The target is a universal stress protein from Pseudomonadota.

Target sequence: MKKILIALDGSDHSMRAVKMGCEIAQKFDAKVFLLRVLREPDLPKSLRQFAESEHIKGGPEAVLHRAAQYVLSQAEEIANDKGVKEVESEVLVGPPARTISKYSKNHHIDLIVMGRRGLSASSLKMSDIGDLLMGGVSRRVSNLAECGCLTVA

Starting minibinder sequence: MDPFQVEAPDGEELLREDGRPIPILDVPRGRPAFIFERSGTILIVSPEQRSQLLSFEQFEALRRAGPDALEEYLAERDDSEEGWAEYRARRR

Predicted starting complex, target first:
């Protein structure tokens, strides 16, 4: 086991996945790949208007990208604290499950680590529906990936 | 002034069109807060790619209320059209 991919969105579940994935990587002396995939829906109209009125260079896309980089920098700190020697990170835009699976194939990832739920359970109080919706990415990745997948609760 | 003078974390700085950097703070639970001094606005982008706006007054009141108050406020709010409507009303 030489290459471990950790896909994250900054949620509590995903940050616990970073911690566990980095512990595994340290024990196997594996390289860690940290991936944040931004969905490509229409950007919130309000964020576009805000970016325009505040004169943000690069518009609302730059705001979202910078926030994604911030989440990755937090994950990189965890990797360093856990003693991982080789880390790289990337922000990509696209359908999450497909993008994660393609990245995994292109980088010859041996293990994918993800949060069991990304966005849902504690804040929505509709855990039945939230479990179905928010768990969909990790389930689709486990179906599409050619390597092992670990989900962290 | 000191709360708004933090080094940017690793990565490219977010800039205004005039090249000035937009300050970023870490709020509870690792959320980035972008600070817009002239409009007195703080923008927080959630992991769900939703945006939350606070005035400086709201932000400081929540900070004075304790370390949990701001986090509870942010956790209970969605990307609220109400907050954005308030921002737009202030800019008219």
């Amino acid at each position: 086991m030489k290459k471990i991919l950790i896909a994250l969105d900054g949620s509590d579940h995903s940050m616990r996945a970073v911690k566990m994935g980095c512990e595994i990587a340290q024990k196997f002396d594996a390289k860690v790949f940290l991936l944040r995939v931004l969905r490509e829906p229409d950007l919130p109209k309000s964020l576009r208007q805000f970016a325009e009125s505040e004169h943000i260079k690069g518009g609302p896309e730059a705001v979202l990208h910078r926030a994604a980089q911030y989440v990755l920098s937090q994950a990189e700190e965890i990797a360093n604290d856990k003693g991982v020697k080789e880390v790289e990170s990337e922000v990509l835009v696209g359908p999450p499950a497909r993008t994660i699976s393609k990245y995994s194939k292109n980088h010859h990832i041996d293990l994918i680590v993800m949060g069991r739920r990304g966005l849902s359970a504690s804040s929505l109080k509709m855990s039945d529906i939230g479990d179905l919706l928010m768990g969909g990415v990790s389930r689709r990745v486990s179906n599409l990936a050619e390597c092992g997948c670990l989900t962290v609760a | 002034m000191d709360p708004f003078q933090v080094e940017a974390p690793d990565g490219e700085e977010l800039l205004r069109e005039d090249g000035r950097p937009i300050p970023i703070l870490d709020v509870p639970r690792g959320r980035p807060a972008f600070i817009f001094e002239r409009s007195g606005t703080i923008l927080i982008v959630s992991p769900e790619q939703r945006s939350q706006l606070l005035s400086f007054e709201q932000f400081e009141a929540l900070r004075r209320a304790g370390p949990d108050a701001l986090e509870e406020y942010l956790a209970e709010r969605d990307d609220s059209e109400e907050g954005w409507a308030e921002y737009r009303a202030r800019r008219r």

All structures and effects on binding described here are computational predictions, not laboratory measurements.

The first variant changes binder Pro47 to Ala and Gln49 to Ser, and it ranks lower than the starting design. Originally, Pro47 rests against target Gly10 and hydrogen-bonds through its backbone to target Arg36, while Gln49 meets target Leu38 and the Arg39 backbone. The variant cannot be placed reliably on the target. Losing proline's rigidity may loosen its loop, but the two mutations are not separated here.

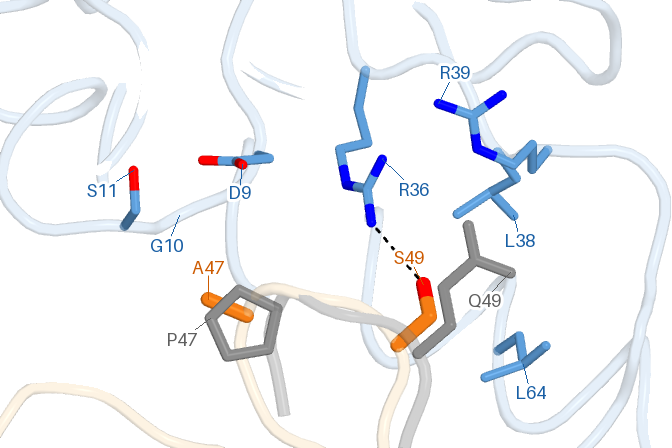
Pro47 to Ala and Gln49 to Ser near target Gly10, Arg36, Leu38 and Arg39, with old side chains in gray, new ones in orange and target residues in blue. Dashes in these pictures mark polar contacts in a single prediction; some don't hold up in repeat predictions, and the text doesn't count them.

With Pro9 to Asn and Leu14 to Ala in the starting design, predicted affinity falls sharply. Both are loop positions: Pro9 lies against target Tyr70, and Leu14 nestles among target Ile56, Ala62, Val63 and Arg66. No dependable binding mode emerges, plausibly because alanine is too short to cover that largely hydrophobic patch and asparagine is a poorer partner for an aromatic ring.

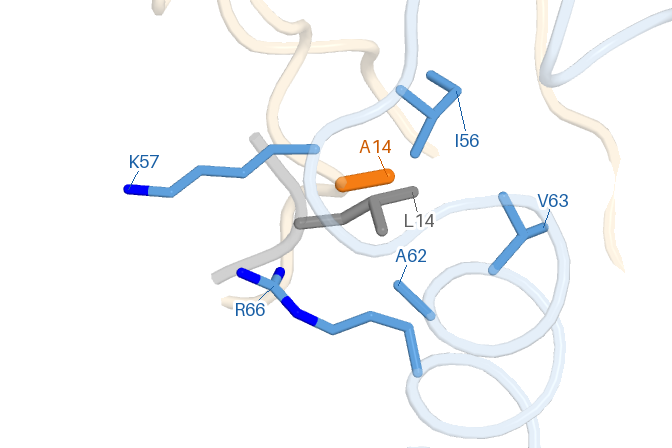
Leu14 to Ala beside target Ile56, Ala62, Val63 and Arg66.

Mutating binder Gln49 to Asp and Ala89 to Arg leaves the ranking about the same. On the fourth strand, Asp49 exchanges the contacts with target Leu38 and Arg39 for a salt bridge to target Arg36, apparently an even trade. Position 89, in the third helix, has no lasting contact in either form. Neither mutation is kept.

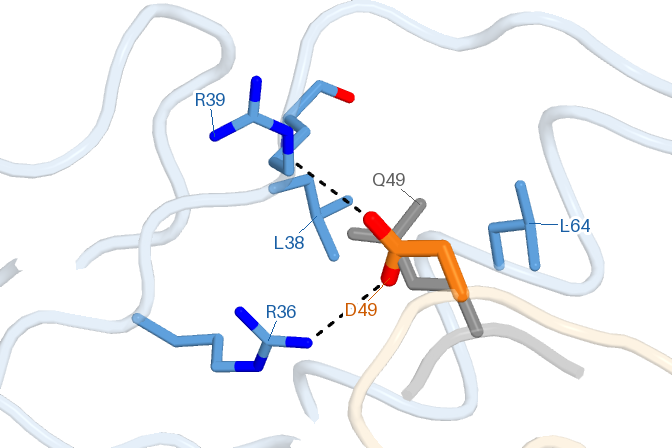
Gln49 to Asp beside target Arg36, Leu38 and Arg39.

When binder Glu12 goes to Tyr and Asp26 to Ile, the modelled interface deteriorates severely. Asp26, on the first strand, originally touches and hydrogen-bonds to target Tyr70, a bond that an isoleucine side chain cannot make. Glu12 bonds to target Arg66 through its backbone, so the cost of replacing its side chain is less obvious. The variant's placement is too uncertain to show which change matters.

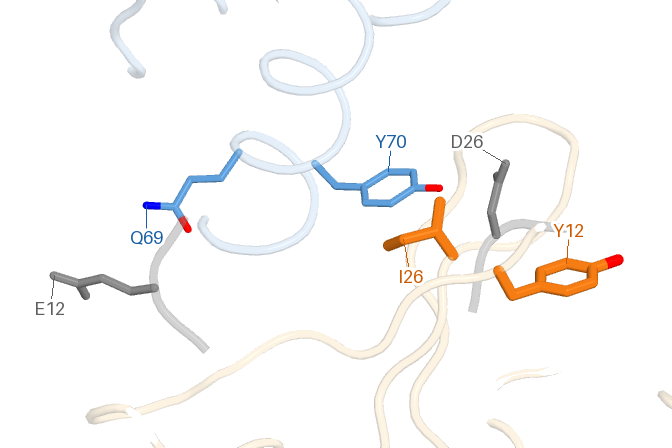
Glu12 to Tyr and Asp26 to Ile near target Gln69 and Tyr70, with the variant superimposed on the earlier design's pose.

The variant carrying Arg16 to Met and Arg88 to Tyr ranks far lower. In the starting design, loop residue Arg16 holds target Glu54 by a salt bridge and a hydrogen bond to its backbone, whereas Arg88 only grazes target Gln49. Removing the positive charge at position 16 is thus the likelier cause, though the variant yields no trustworthy complex to confirm it.

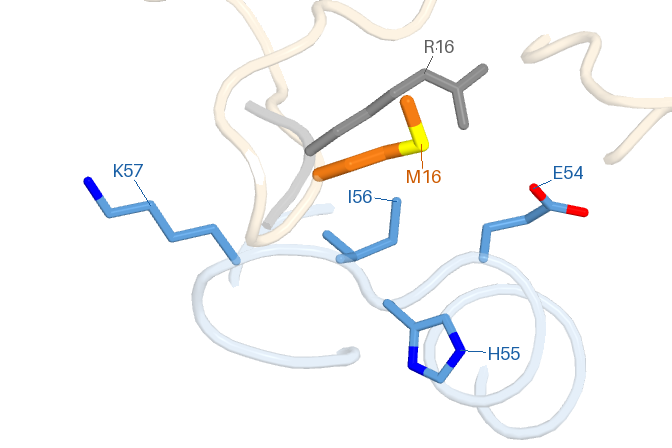
Arg16 to Met beside target Glu54, His55, Ile56 and Lys57.

Changing binder Phe34 to Ile and Asp79 to Val greatly decreases predicted affinity. Phe34 projects from the second strand onto Val63, Arg66 and Ala67 of a target helix, while Asp79 merely skims target Pro44. The variant's binding mode is unresolved, but a smaller, branched isoleucine may be unable to span the surface that the flat ring covers.

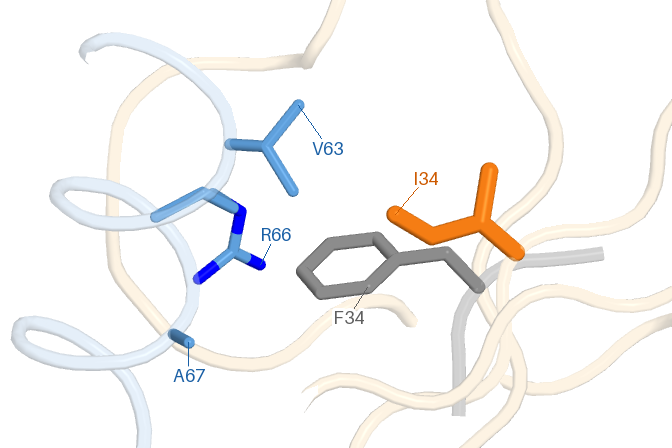
Phe34 to Ile facing target Val63, Arg66 and Ala67.

With Asp10 to Pro and Leu53 to Tyr in the binder, the modelled interface improves. Tyr53, on the fourth strand, retains leucine's contact with target Phe50, reaches target Ser46, and hydrogen-bonds to that serine and the neighbouring Leu47 backbone. Position 10 stays at the fringe of target Arg66 and Ser73, although proline may stiffen its loop. Either mutation could contribute, and both are carried forward in the best design so far.

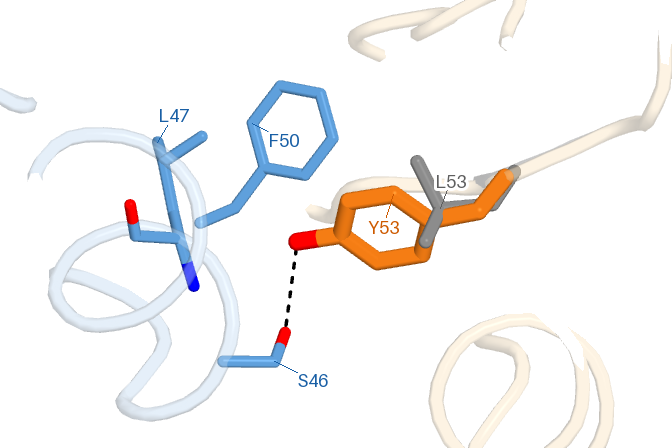
Leu53 to Tyr beside target Ser46, Leu47 and Phe50.

On this background, Ile22 to Val with Phe36 to Leu ranks much lower. Phe36, on the second strand, spans target Phe50, Glu54 and Ile56, of which leucine reaches only Phe50. Val22 largely withdraws from target Ile56. Binder Leu15, Ser39 and Thr41 also lose contacts, suggesting that shrinking these hydrophobic side chains unsettles their surroundings.

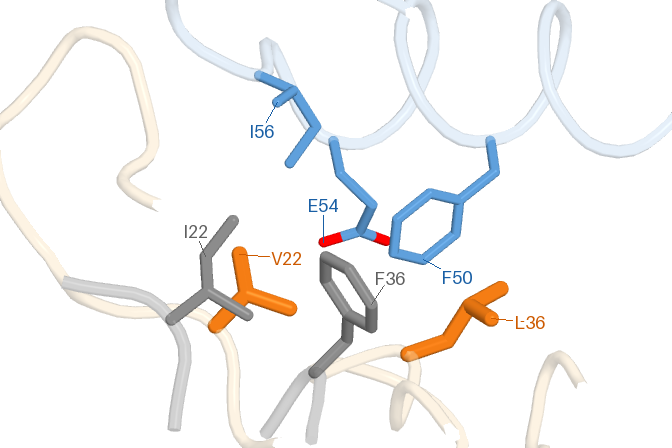
Phe36 to Leu and Ile22 to Val facing target Phe50, Glu54 and Ile56.

Binder Pro32 to Leu is combined with Trp84 to Met, and predicted affinity rises. On the second strand, Leu32 adds target Arg66 to the existing contacts with Ala67 and Tyr70. In the third helix, flexible Met84 covers target Ser46, Gln49 and Phe50 just as tryptophan does. Nearby, binder Pro10 gains target Tyr70, binder Ile24 moves from Tyr70 to Arg66, and binder Gln49 trades target Arg39 for Leu64. Fuller packing around Leu32 may explain the gain, though it is not isolated. This variant becomes the best design so far.

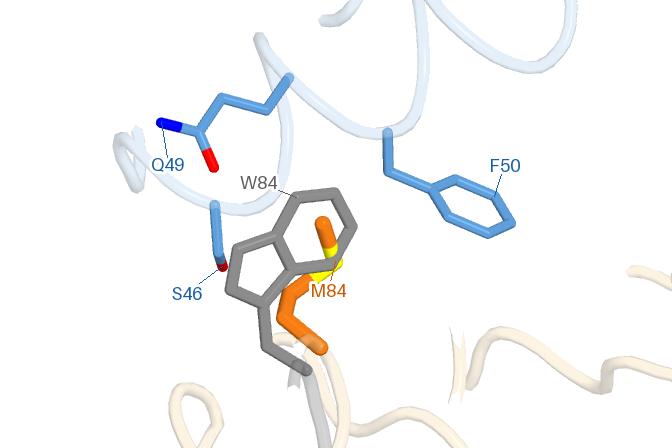
Trp84 to Met beside target Ser46, Gln49 and Phe50.

After binder Glu17 is changed to Tyr and Arg88 to Gln, the modelled interface deteriorates markedly. Loop residue Glu17 pairs backbone to backbone with target His55. Tyr17 instead lies among target Ile56, Ala62 and Arg66 and bonds to the Lys57 backbone, while Gln88 loses arginine's hydrogen bond to target Gln49. The binder shifts, and its Pro9 and Pro10 lose their bonds to target Arg66, so the ring's new contacts seem to come at the expense of the existing fit.

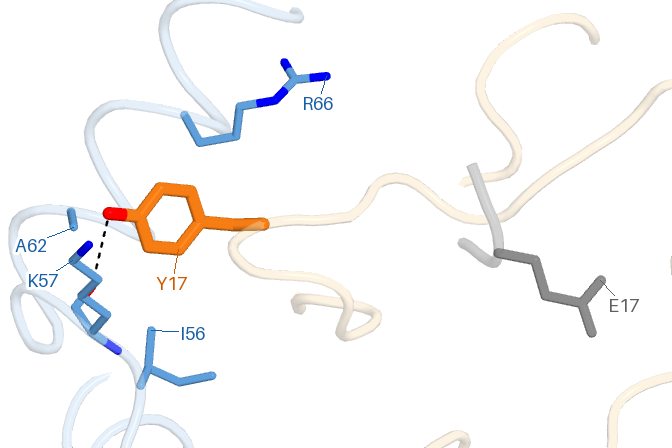
Glu17 to Tyr near target Ile56, Lys57, Ala62 and Arg66, with the old binder superimposed on the new pose.

Mutating binder Ser39 to Asn and Pro47 to Asn causes predicted affinity to fall steeply. Asn39 does not sustain serine's hydrogen bond to target Glu54, and Asn47 leaves target Gly10 and Arg36 for a glancing contact with Leu64. The binder repositions, and a new salt bridge from its Glu48 to target Arg36 does not compensate. These loops may depend on compact or rigid residues.

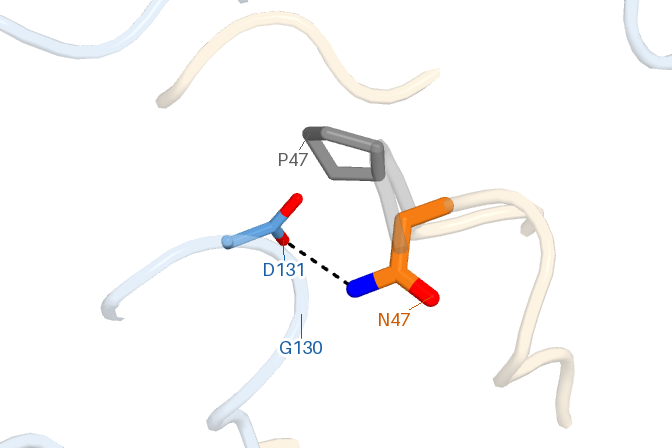
Pro47 to Asn with target Gly130 and Asp131, the old binder being overlaid on the new pose.

A variant with Phe36 to Val and Ser80 to Gln ranks far lower than the best design so far. Val36 still meets target Phe50 and Glu54 but misses Ile56, and binder Leu15, Ser39 and Thr41 lose the same contacts as with Leu36. Position 80 gives up only a faint contact with target Ser46, which points to the missing ring as the main cause.

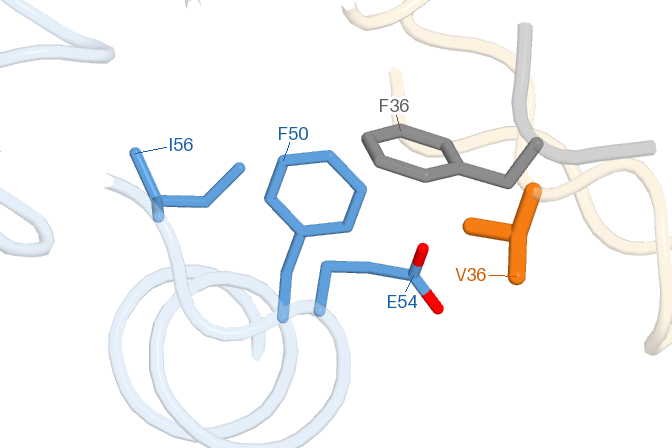
Phe36 to Val facing target Phe50, Glu54 and Ile56.

With binder Ile42 to Val and Ser51 to Val, predicted affinity increases. Ser51, on the fourth strand, hardly reaches target Pro44, Ser46 and Leu47, whereas valine settles against Pro44 and Leu47. Valine suits both a strand and these nonpolar partners. Position 42 has no persistent target contact before or after, so Val51 is the likelier contributor. Both mutations join the best design so far.

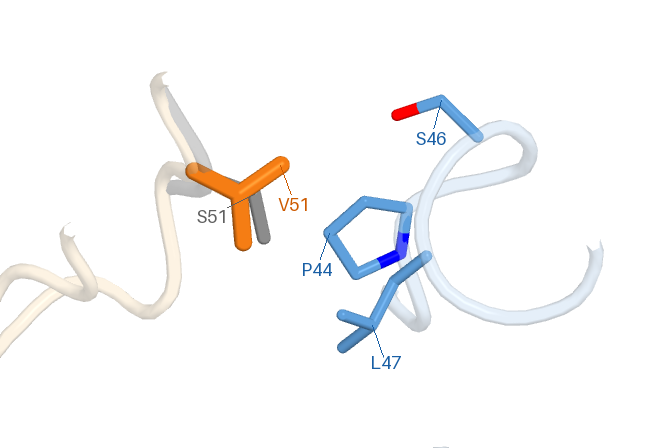
Ser51 to Val beside target Pro44, Ser46 and Leu47.

When binder Leu32 goes to Asn and Tyr53 to Gln, the modelled interface deteriorates greatly. Asn32 keeps target Tyr70 but loses Arg66 and Ala67. Gln53 gives up tyrosine's hydrogen bonds and its packing against target Ser46 and Phe50, and the binder moves. Polar amides appear to be poor substitutes for hydrophobic surface at one or both sites.

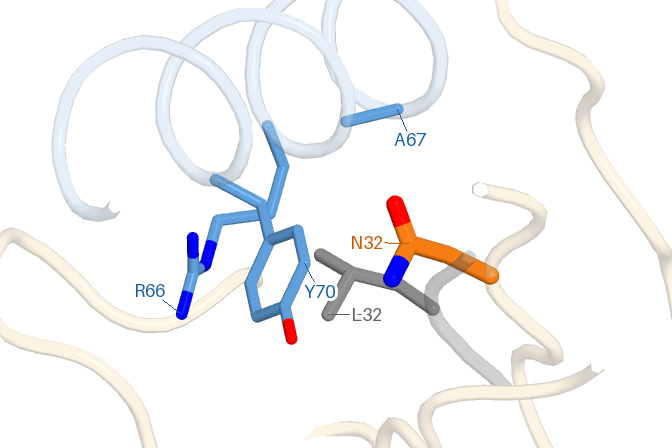
Leu32 to Asn facing target Arg66, Ala67 and Tyr70.

Binder Leu14 to Ile together with Tyr53 to Ile leaves predicted affinity essentially unchanged. Ile14 stays on the same target patch, keeping Ala62 and exchanging Ile56 and Val63 for Arg66. Ile53 loses the hydrogen bonds but still contacts target Phe50. Both positions seem to tolerate another sizeable hydrophobic residue, but the mutations are not retained.

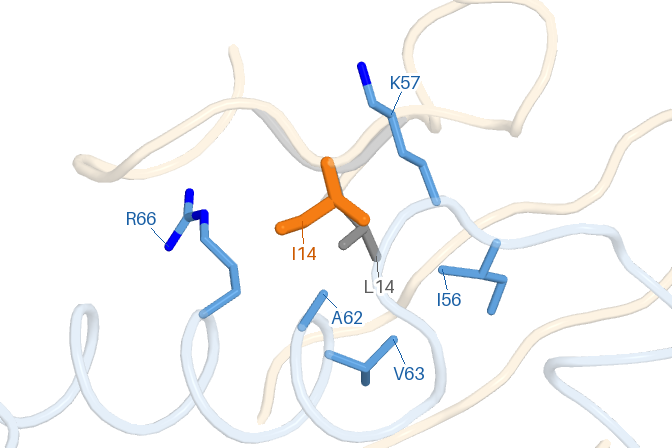
Leu14 to Ile among target Ile56, Ala62, Val63 and Arg66.

Changing binder Asp26 to Tyr and Tyr87 to Asn gives a variant that ranks much lower. Position 26 touches target Tyr70 either way. Tyr87, in the third helix, lies across target Phe50, Ser53 and Glu54 and hydrogen-bonds to the serine and glutamate, all of which the short asparagine forfeits. Binder Met84 also loses target Ser46 and Gln49, suggesting that Tyr87 anchors this helix.

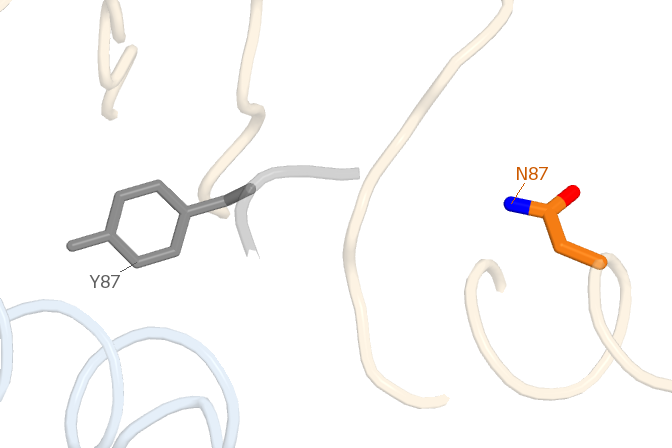
Tyr87 to Asn, with the old binder overlaid on the new pose and no target residue near enough to be drawn.

With binder Gln49 to Ser and Tyr53 to Leu, the ranking holds roughly steady. Ser49 replaces contact with target Leu64 by a hydrogen bond to target Arg36, and binder Glu48 picks up target Gly10 and Ser11. Leu53 keeps only target Phe50, so tyrosine's hydrogen bonds are either dispensable here or offset by those gains. Tolerance of Ser49 also hints that Ala47 is the liability in the first variant. Neither mutation is adopted.

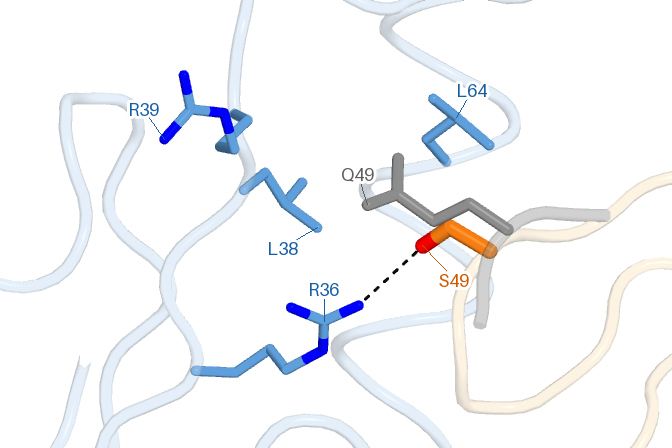
Gln49 to Ser near target Arg36, Leu38, Arg39 and Leu64.

Binder Phe36 to Val is paired with Met84 to Gln, and predicted affinity decreases sharply. Val36 again misses target Ile56, and polar Gln84 lets go of target Ser46, Gln49 and Phe50. Binder Ser39, Thr41 and Leu43 lose contacts as well. Both mutations probably weaken the hydrophobic cluster around target Phe50, although the share due to Gln84 is unknown.

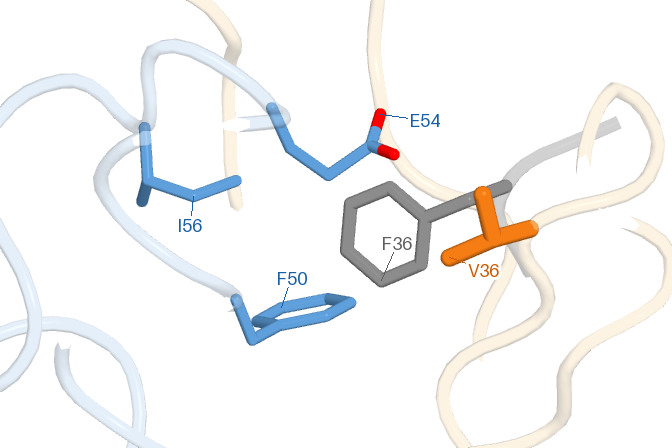
Phe36 to Val beside target Phe50, Glu54 and Ile56.

The best design overall carries Asp10 to Pro, Pro32 to Leu, Ile42 to Val, Ser51 to Val, Leu53 to Tyr and Trp84 to Met. It ranks far higher than the starting design, and its interface is predicted with confidence.

Final minibinder sequence: MDPFQVEAPPGEELLREDGRPIPILDVPRGRLAFIFERSGTVLIVSPEQRVQYLSFEQFEALRRAGPDALEEYLAERDDSEEGMAEYRARRR

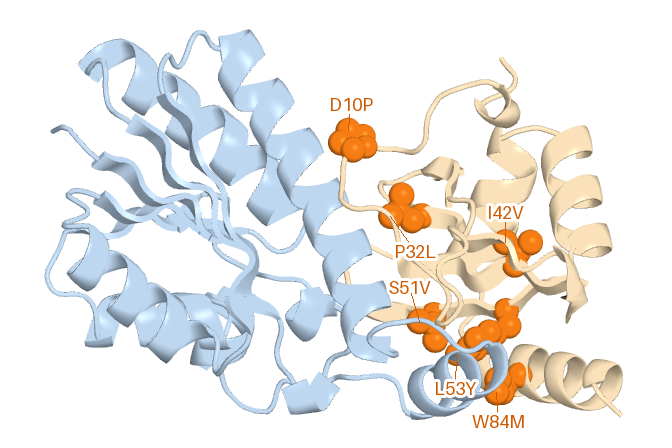
The whole final complex, with the target in pale blue, the binder in pale orange and the side chains that differ from the start as orange spheres.

The predictions favor a binder that covers two neighbouring target surfaces with hydrophobic side chains. Around target Leu47, Phe50 and Ile56, they favor phenylalanine at binder position 36, tyrosine at 87, valine at 51, methionine at 84, and tyrosine, leucine or isoleucine at 53. Along the target helix from Ala62 to Tyr70, they favor leucine or isoleucine at binder position 14, leucine at 32 and phenylalanine at 34. Polar contacts frame this packing: binder Arg16, Ser39 and Tyr87 engage target Glu54, and the backbone of binder Leu15 and Glu17 pairs with target Lys57 and His55. Binder position 49 accepts several polar residues.

Because the mutations come in pairs, these single-position preferences remain inferences. The predictions argue against shrinking the binder's aromatic residues at 34, 36 and 87, truncating its Leu14, placing polar amides at 32, 53 or 84, and removing the charge at 16. They also disfavor disturbing binder loop residues Pro9, Glu17, Ser39 and Pro47, even where a replacement brings new contacts of its own.